# Nanobody designs against a bacterial CMP/dCMP-type deaminase domain-containing protein

Target sequence: MAIVQGDPLYIEDQDKFFMSVAKTFATGSSHPIVPGGCILVRDRDIIGSGRSVLASCRVEVDCVAHCIASAAKNGTPTTGAVLYTTRYPFSAAVFQLHVLGLRKIVVLAHDWEAYYKDEFRRAARLARELAISIEPLFLDEDERFQTNTQAPRFDEKEKQFHDKDLYTALPAEEEQFPIERYIEHDDEPKKPDSDI

Starting nanobody, the binder (numbered sequentially, not by an antibody scheme): QVQLVESGGGLVQVGGSLRLSCVVSGSNFRFYPVGWYRQAPGKRREMVADINPLDSTNYAGSVKGRFTISRDNAKKTSYLQMNNVKPEDTGVYYCRLASTSSYWGQGTQVTVSS

Modelled complex:
């Protein structure tokens, strides 16, 4: 096989490189239904990785939650990081990423399971409210991600959906955001000094 | 910033064994692919072996079955175990950390004597 131009010294598209690493972690996923992988990148360095896991005791961990834990274990600040993910994020993950100081998510775009339609649309709406961009990365068909797990529910032909409104750029004018007005923090000191 | 230091090169007899090490600093090593390359006098640098963050490996056909690449994320080190060496294995061996750009070490000389 010919080495693609970028294998040793090629850096034409940083998003493609980082997504290739996220795809690598997805191949290690044990999740039979929603196998996925992701990484967090800050200052062009990977600071955390995750893959969806179904542990032997039937504990499910999505790849974003795993990735956040990985970054915490690594001890690296997350503010200004970008998430690269092979799976569209859940709304809880979008909120967690907001708290961590992210403004950008890059998703490996494909048709999604219709089972998640309302949840993914909720996540997209939340991301817009929090001024987090969810940007698609499209593959050539030959580069399409392939999982190494069984997916019995998906063998039952659950319908897929596509919705371009899952993907958006930040609006040109963004205001301080309403989620902070609607979220009350236990023991929060008054405003000037403390979100910690 | 990112630095790679190879060691373990030297003189080895045909059929012998040698172990190269590459210590990486200044990066989150565990998340990146690592590779070993070599350059013989008058020839282009060629891939020898690489290993991804999940320990999946690839080898050049000329070394498959004789060389083994590994990594130790706790020590930020990649190893190249060279067994049953041949005269054509002579050259300077470089390790590489693959990122949006590549980082290279200074190289370590391996000389196979008859």
């Amino acid at each position: 096989m010919a080495i693609v131009q970028g294998d040793p010294l090629y850096i034409e598209d940083q998003d493609k490189f980082f997504m290739s690493v996220a795809k690598t972690f997805a191949t290690g996923s044990s999740h039979p239904i929603v196998p996925g992988g992701c990484i967090l990148v800050r200052d062009r360095d990977i600071i955390g990785s995750g893959r969806s896991v179904l542990a032997s005791c039937r504990v499910e961990v999505d790849c974003v939650a795993h990735c956040i834990a990985s970054a915490a274990k690594n001890g690296t600040p997350t503010t200004g990081a970008v998430l690269y993910t092979t799976r569209y994020p859940f709304s809880a993950a979008v909120f967690q990423l907001h708290v961590l100081g992210l403004r950008k998510i890059v998703v490996l775009a494909h048709d999604w399971e219709a089972y998640y339609k309302d949840e993914f649309r909720r996540a997209a709406r939340l991301a817009r409210e929090l001024a987090i961009s969810i940007e698609p990365l499209f593959l050539d068909e030959d580069e399409r991600f392939q999982t190494n797990t069984q997916a019995p529910r998906f063998d039952e032909k659950e319908k897929q959906f596509h919705d371009k409104d899952l993907y958006t750029a930040l609006p040109a004018e963004e205001e301080q955001f309403p989620i902070e007005r609607y979220i009350e923090h236990d023991d929060e000191p008054k405003k000037p000094d403390s979100d910690i | 910033q990112v630095q790679l230091v190879e060691s373990g090169g030297g003189l080895v007899q045909v059929g012998g064994s040698l172990r190269l090490s590459c210590v990486v600093s200044g990066s989150n090593f565990r998340f990146y692919p690592v590779g070993w390359y070599r350059q013989a006098p008058g020839k282009r640098r060629e891939m020898v072996a690489d290993i991804n963050p999940l320990d999946s490996t690839n080898y050049a056909g000329s070394v498959k079955g004789r060389f083994t690449i590994s990594r130790d994320n706790a020590k930020k080190t990649s190893y190249l175990q060279m067994n049953n060496v041949k005269p054509e294995d002579t050259g300077v061996y470089y390790c590489r950390l693959a990122s949006t750009s590549s980082y290279w070490g200074q190289g370590t000389q391996v000389t196979v004597s008859s």

All structures and outcomes here are computed, with a model's assessment of the interface taking the place of a laboratory measurement.

## 1. Tyrosine 32 to tryptophan

The first design changes tyrosine 32 to tryptophan in the binder's CDR1. In the parent, the starting nanobody, Tyr32 rests against target Phe17 and Ile46 and hydrogen-bonds to Asp45 and the Ile46 backbone. The design is predicted to bind much worse, and no reliable complex emerges. Tryptophan is bulkier and lacks the hydroxyl, so it probably cannot reproduce this combination of fit and hydrogen bonding.

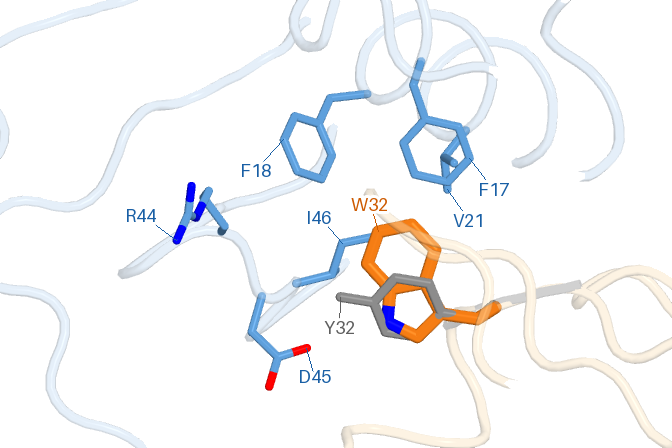
Tyrosine 32 to tryptophan on the parent's pose, with the old side chain gray, the new one orange and target residues, including Phe17, Asp45 and Ile46, blue. Here and below, any dashes link polar atoms that lie close in one sampled model; the text goes by what most predictions agree on, which may be fewer bonds.

## 2. Threonine 100 to tryptophan

In CDR3, the edit is threonine 100 to tryptophan. Thr100 lies against Gln14, Phe17 and Phe18 on a target helix. Computed binding goes up. Trp100 keeps these contacts and reaches target Arg44, while binder Ser99 now touches Phe17. The broad indole ring likely covers this aromatic patch more fully than threonine can. This design becomes the parent.

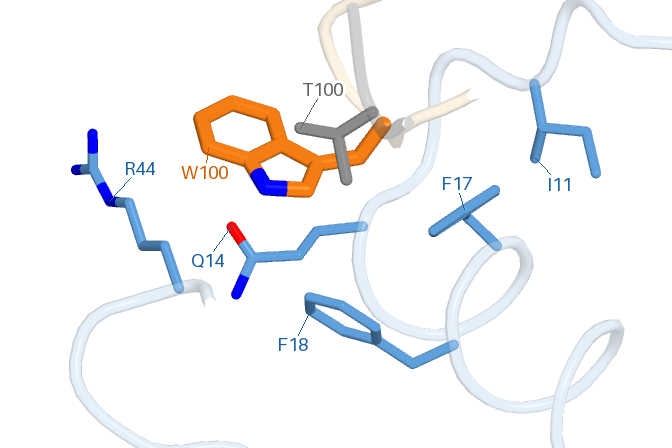
Threonine 100 to tryptophan, with target Gln14, Phe17, Phe18 and Arg44.

## 3. Tyrosine 32 to isoleucine

This design changes tyrosine 32 to isoleucine, replacing the CDR1 residue that contacts target Phe17, Asp45 and Ile46. Computed binding falls steeply, and the model cannot place the binder with confidence. Isoleucine is hydrophobic but has neither a ring nor a polar tip. Together with the tryptophan result, this suggests that the site needs tyrosine's particular shape and hydroxyl.

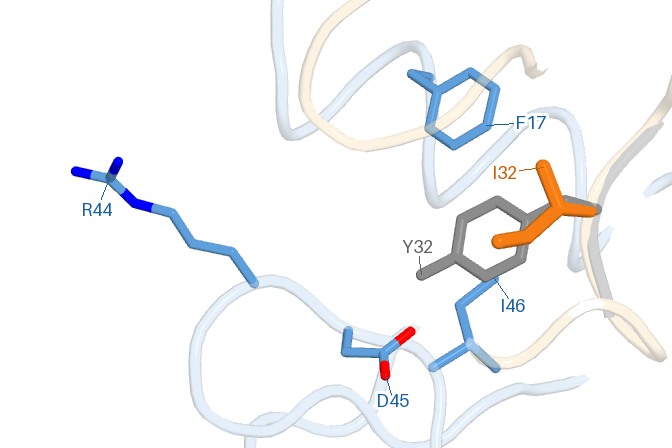
Tyrosine 32 to isoleucine on the parent's pose, near target Phe17, Asp45 and Ile46.

## 4. Leucine 54 to phenylalanine and tryptophan 100 to phenylalanine

Two edits are combined: leucine 54 to phenylalanine in CDR2 and tryptophan 100 to phenylalanine in CDR3. Leu54 touches target Thr24 and Phe25, and Trp100 covers Gln14, Phe17, Phe18 and Arg44. The pair is predicted to bind far worse, with no dependable pose. One edit adds bulk and the other removes it, and this design cannot show which matters.

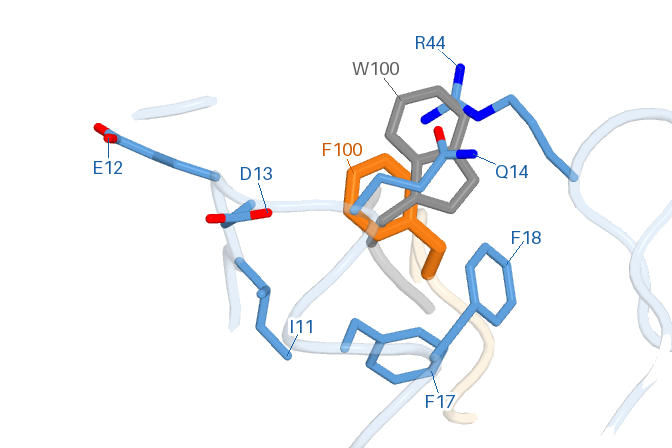
Tryptophan 100 to phenylalanine, with target Gln14, Phe17, Phe18 and Arg44.

## 5. Phenylalanine 31 to tyrosine

The edit phenylalanine 31 to tyrosine adds a hydroxyl to a CDR1 ring that lies along the target strand from Ile46 to Ser49. The design is predicted to bind better. Tyr31 retains the strand contacts, touches target Phe25 and hydrogen-bonds to Asn74 on a nearby helix. The gain plausibly comes from adding a polar partner while preserving the ring's packing. Tyr31 joins Trp100 in the new parent.

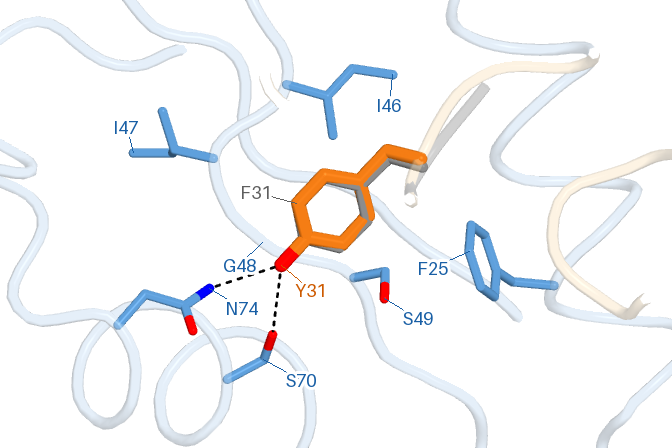
Phenylalanine 31 to tyrosine, with target Phe25, Ile46 to Ser49 and Asn74.

## 6. Serine 27 to leucine and arginine 96 to lysine

Here serine 27 to leucine in CDR1 accompanies arginine 96 to lysine in CDR3. Ser27 only grazes target Asp45. Arg96 lies against Asp7, Leu9 and Tyr10 in the target's N-terminal loop, forming a salt bridge with Asp7 and a hydrogen bond to the Leu9 backbone.

Computed binding goes up. Leu27 packs against Asp45. Lys96 keeps the salt bridge and its contacts with Asp7 and Leu9, but loses Tyr10 and the backbone bond, while binder framework residue Tyr37 gains contact with Leu9. Closer packing at either site could explain the gain, so neither edit can be credited alone. Both pass into the new parent.

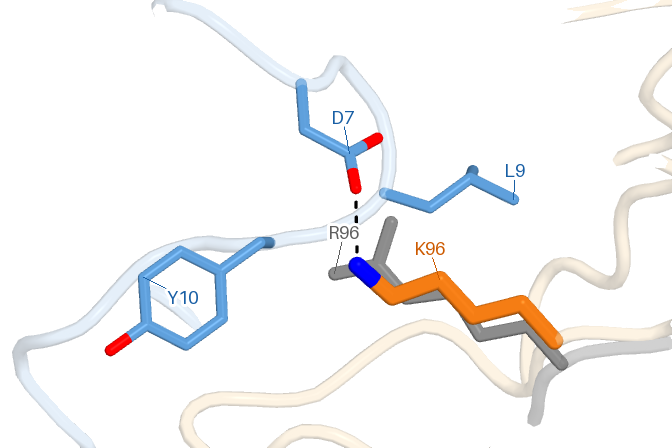
Arginine 96 to lysine, with target Asp7, Leu9 and Tyr10.

## 7. Proline 33 to isoleucine

The next edit is proline 33 to isoleucine, at a CDR1 position that makes only marginal contact with target Leu9. The design is predicted to bind much worse and has no trustworthy pose. So slight a contact does not explain the loss. Proline restricts the backbone and may hold the neighboring Tyr31 and Tyr32 in position.

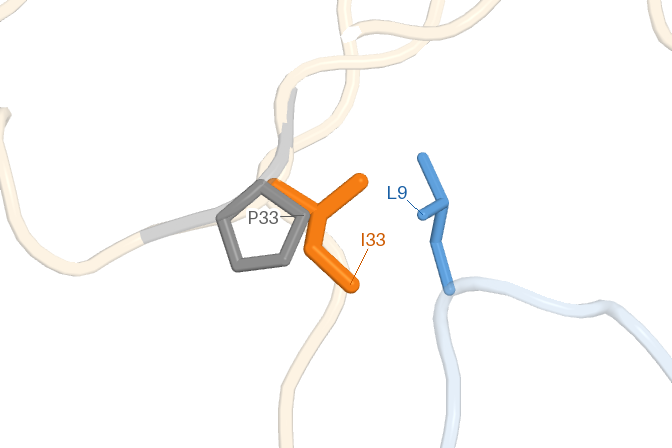
Proline 33 to isoleucine on the parent's pose, beside target Leu9.

## 8. Serine 101 to valine

In CDR3, serine 101 to valine replaces a small polar residue that just brushes target Tyr10. Computed binding goes down sharply. Val101 does pack against Tyr10, and binder Ser99 gains contact with target Phe17, but binder Tyr37 loses its hydrogen bond to Asp7 and its packing with Asp7 and Leu9. The branched side chain may shift the target's N-terminal loop away from the framework, costing more than the local contact provides.

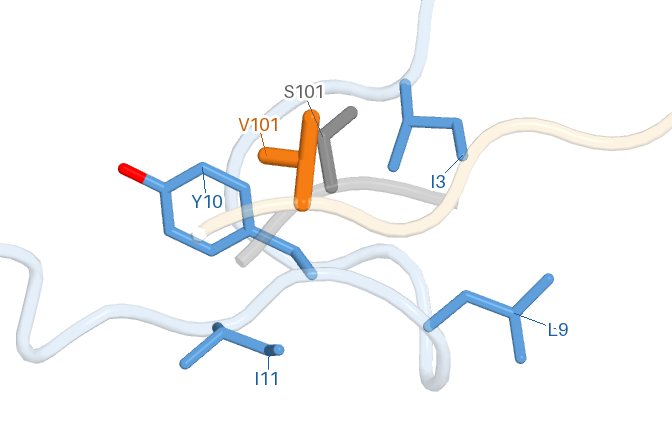
Serine 101 to valine, with the parent laid onto the new pose near target Leu9, Tyr10 and Ile11.

## 9. Glycine 26 to alanine and alanine 98 to serine

This design pairs glycine 26 to alanine in CDR1 with alanine 98 to serine in CDR3. Gly26 has no stable contact with the target, whereas Ala98 sits against Leu9 and Phe17. A large drop in computed binding follows. The pose moves, Ser98 keeps only a faint contact with Phe17, and binder Tyr37 loses Asp7 and Leu9. Ala26 stays clear of the target. A hydroxyl may suit the hydrophobic site at 98 poorly, or alanine may constrain CDR1; the two effects are not separated.

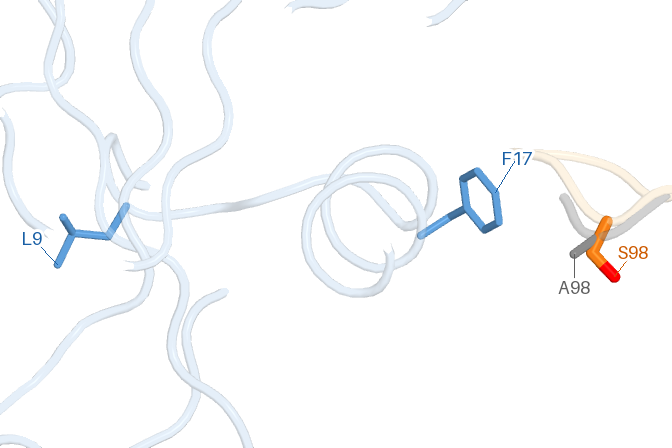
Alanine 98 to serine, with target Leu9 and Phe17.

## 10. Tyrosine 31 to aspartate

The edit tyrosine 31 to aspartate replaces the CDR1 ring that touches target Phe25, spans Ile46 to Ser49 and bonds to Asn74. The design is predicted to bind far worse, without a reliable pose. Aspartate is probably too short to cover the strand, and its charge is ill suited to a largely nonpolar surface that accepts both phenylalanine and tyrosine.

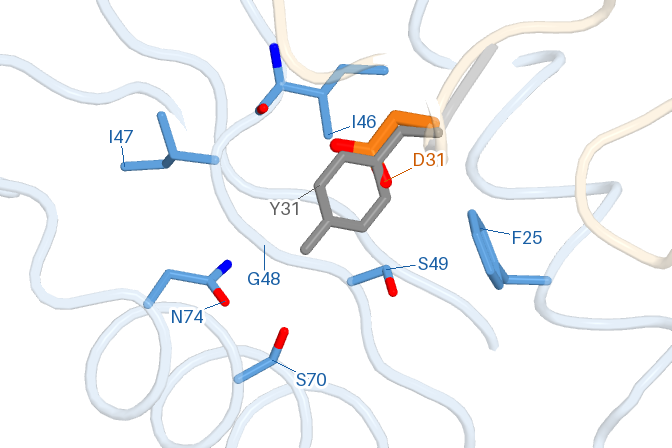
Tyrosine 31 to aspartate on the parent's pose, with target Phe25, Ile46 to Ser49 and Asn74.

## 11. Serine 99 to arginine

With serine 99 to arginine, a long, charged side chain enters CDR3 where the binder's backbone hydrogen-bonds to the backbones of target Leu9 and Ile11. Computed binding falls substantially. Arg99 touches target Phe17 and bonds to the Arg44 backbone, but the original backbone pairing disappears, as does the contact of binder Leu27 with Asp45. Accommodating arginine likely pulls CDR3 away from the target loop.

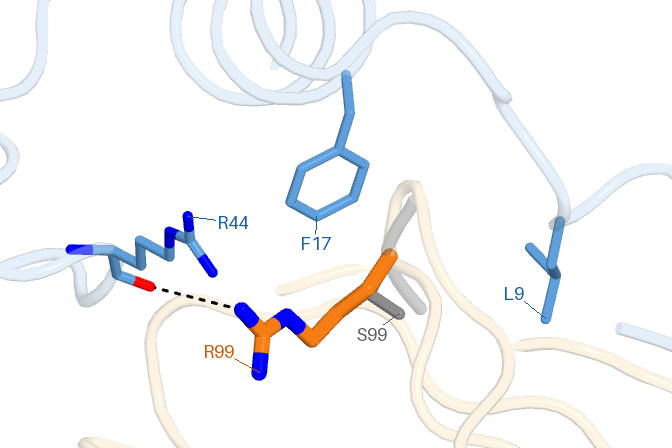
Serine 99 to arginine, with target Leu9, Phe17 and Arg44.

## 12. Glycine 26 to aspartate

The CDR1 edit glycine 26 to aspartate alters a residue with no lasting target contact. The design is predicted to bind much worse. Asp26 makes no stable contact either, yet binder Leu27 loses its packing with target Asp45, Asn28 its backbone bond to Asp45, and Asp50 its contact with Leu9. Binder Pro33 and Ala98 pick up target Phe145. CDR1 may need glycine's flexibility, which would also fit the design containing Ala26, and repulsion from Asp45 could add to the loss.

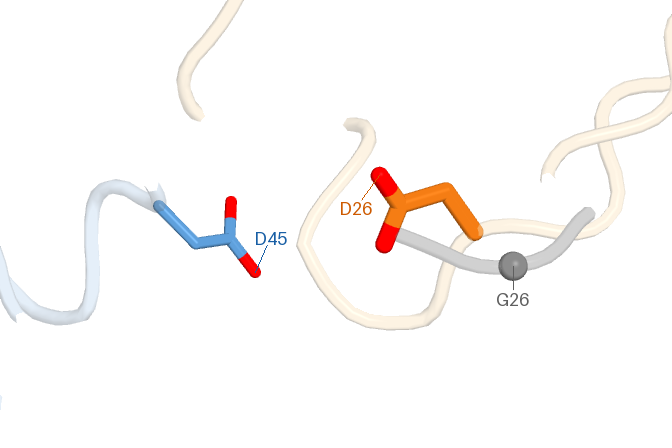
Glycine 26 to aspartate, with the parent laid onto the new pose near target Asp45.

## 13. Leucine 54 to phenylalanine

Here leucine 54 to phenylalanine is made alone, where CDR2 meets Thr24 and Phe25 on a target helix. Computed binding goes down markedly. Phe54 keeps both contacts and adds target Gly28, so the contacts offer no clear explanation; the rigid ring may fit the helix less comfortably than leucine. This edit could account for the loss in design 4, leaving the effect of Phe100 unresolved.

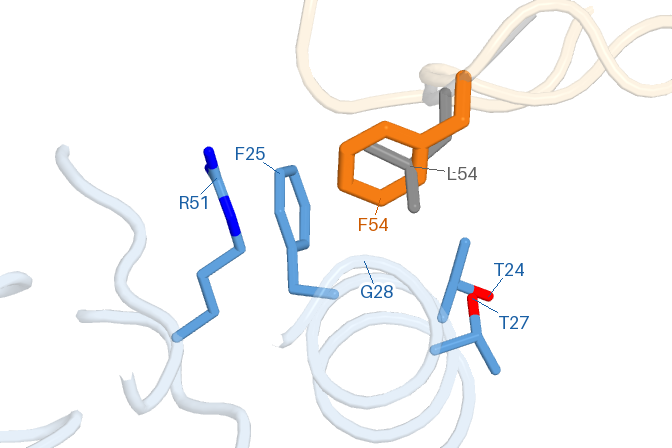
Leucine 54 to phenylalanine, with target Thr24, Phe25 and Gly28.

## 14. Leucine 27 to glycine

In CDR1, leucine 27 to glycine removes the side chain that lies against target Asp45. The design is predicted to bind far worse, and its placement is uncertain. Besides losing that packing, a second glycine beside Gly26 may leave the loop too mobile. Serine supports a complex here in earlier parents, so the lost contact is probably not the whole cause.

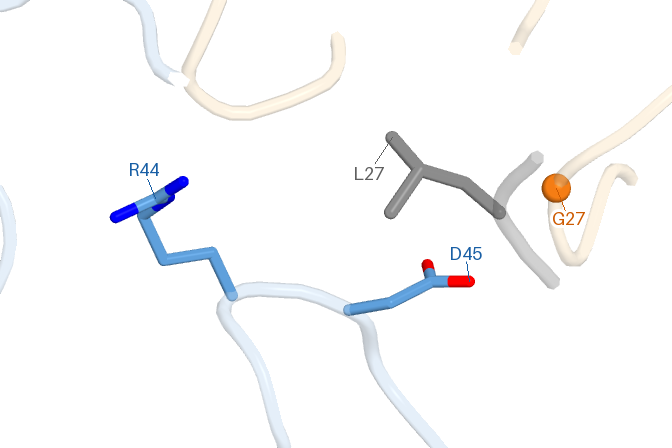
Leucine 27 to glycine, beside target Arg44 and Asp45.

## 15. Asparagine 28 to arginine

This design changes asparagine 28 to arginine in CDR1. Asn28 packs against target Asp45, hydrogen-bonds to it through both backbone and side chain, and also bonds to the Ile46 backbone. Computed binding drops steeply, with no credible pose. Although arginine's charge complements Asp45, its length probably prevents the short-range bonds that asparagine makes along the strand.

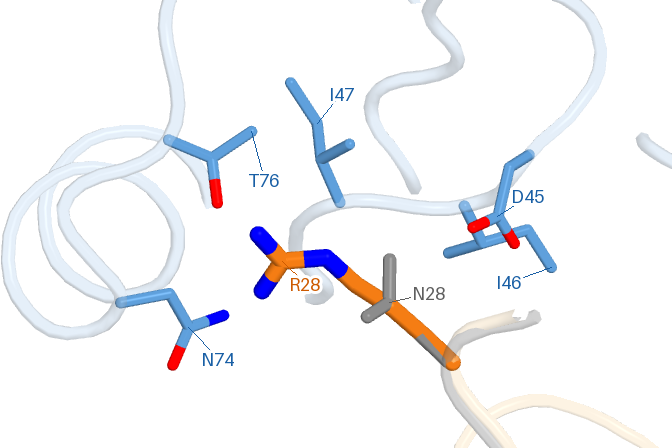
Asparagine 28 to arginine on the parent's pose, with target Asp45, Ile46 and Ile47.

## 16. Proline 33 to tryptophan and lysine 96 to isoleucine

The edits are proline 33 to tryptophan in CDR1 and lysine 96 to isoleucine in CDR3. Pro33 skims target Leu9, while Lys96 contacts Leu9 and forms the salt bridge with Asp7. Together they are predicted to bind much worse, and the model finds no convincing complex. Isoleucine cannot form a salt bridge, but replacing Pro33 is already costly in design 7, so the share due to Lys96 is unknown.

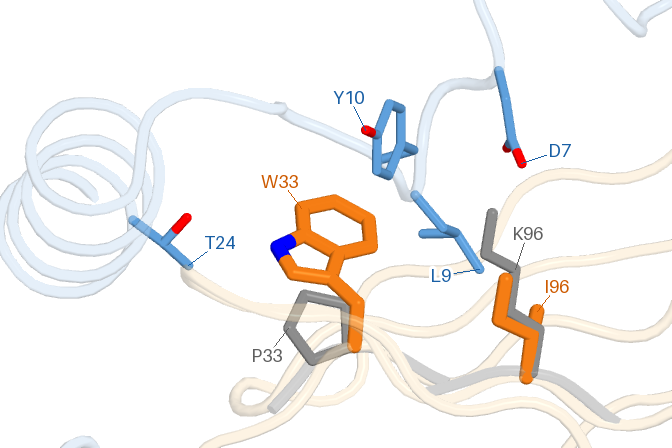
Proline 33 to tryptophan and lysine 96 to isoleucine on the parent's pose, with target Asp7, Leu9 and Tyr10.

## 17. Proline 53 to glycine

In CDR2, proline 53 to glycine removes a ring that rests on target Phe25. Computed binding is essentially unchanged. Gly53 has no consistent target contact, and binder Trp104 gains one with target Met1. The proline's contact may contribute little, or the new one may offset its loss. The parent is retained.

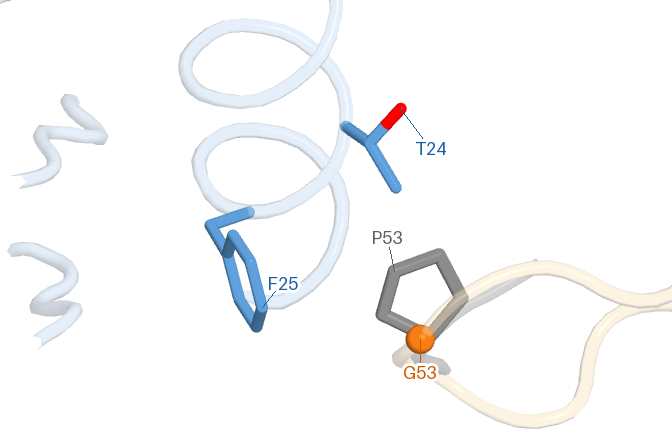
Proline 53 to glycine, with target Thr24 and Phe25.

## Final design and what the predictions favor

The best design overall is design 6, which carries serine 27 to leucine, phenylalanine 31 to tyrosine, arginine 96 to lysine and threonine 100 to tryptophan. It is predicted to bind far better than the starting nanobody, with a confidently modelled interface.

Final sequence: QVQLVESGGGLVQVGGSLRLSCVVSGLNFRYYPVGWYRQAPGKRREMVADINPLDSTNYAGSVKGRFTISRDNAKKTSYLQMNNVKPEDTGVYYCKLASWSSYWGQGTQVTVSS

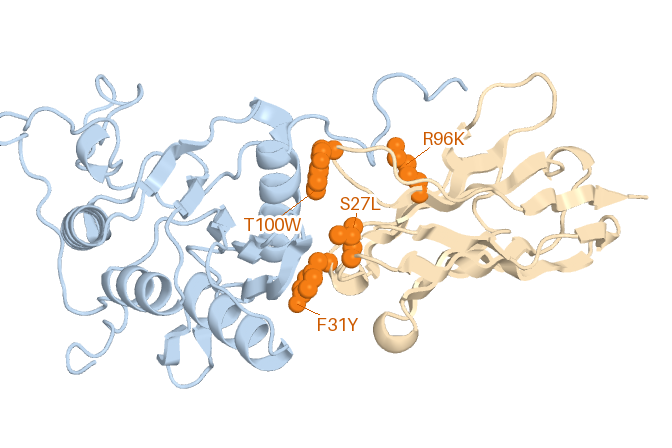
The whole final complex, with the target pale blue, the binder pale orange and the side chains that differ from the start shown as orange spheres.

Along the target strand from Asp45 to Ser49, the predictions favor a CDR1 that combines packing with short hydrogen bonds: Asn28, Tyr32 and an aromatic ring at 31, preferably tyrosine to reach Asn74. Leu27 adds packing against Asp45, although its benefit is seen only together with Lys96. Gly26 and Pro33 appear to support this loop despite making little contact themselves.

On the target's helical surface, they favor a large aromatic, Trp100, over Phe17 and Phe18, and leucine rather than phenylalanine at binder position 54 against Thr24 and Phe25. Binder position 53 tolerates glycine.

At the target's N-terminal loop, the favored designs keep a positive charge at binder position 96 for Asp7, framework Tyr37 against Asp7 and Leu9, and small residues at 98, 99 and 101, with the Ser99 backbone paired to Leu9 and Ile11.

The predictions argue against aspartate at binder positions 26 and 31, glycine at 27, arginine at 28 and 99, and replacing Tyr32 or Pro33. They also disfavor gaining a local contact at the expense of established hydrogen bonds, as Val101 and Arg99 do.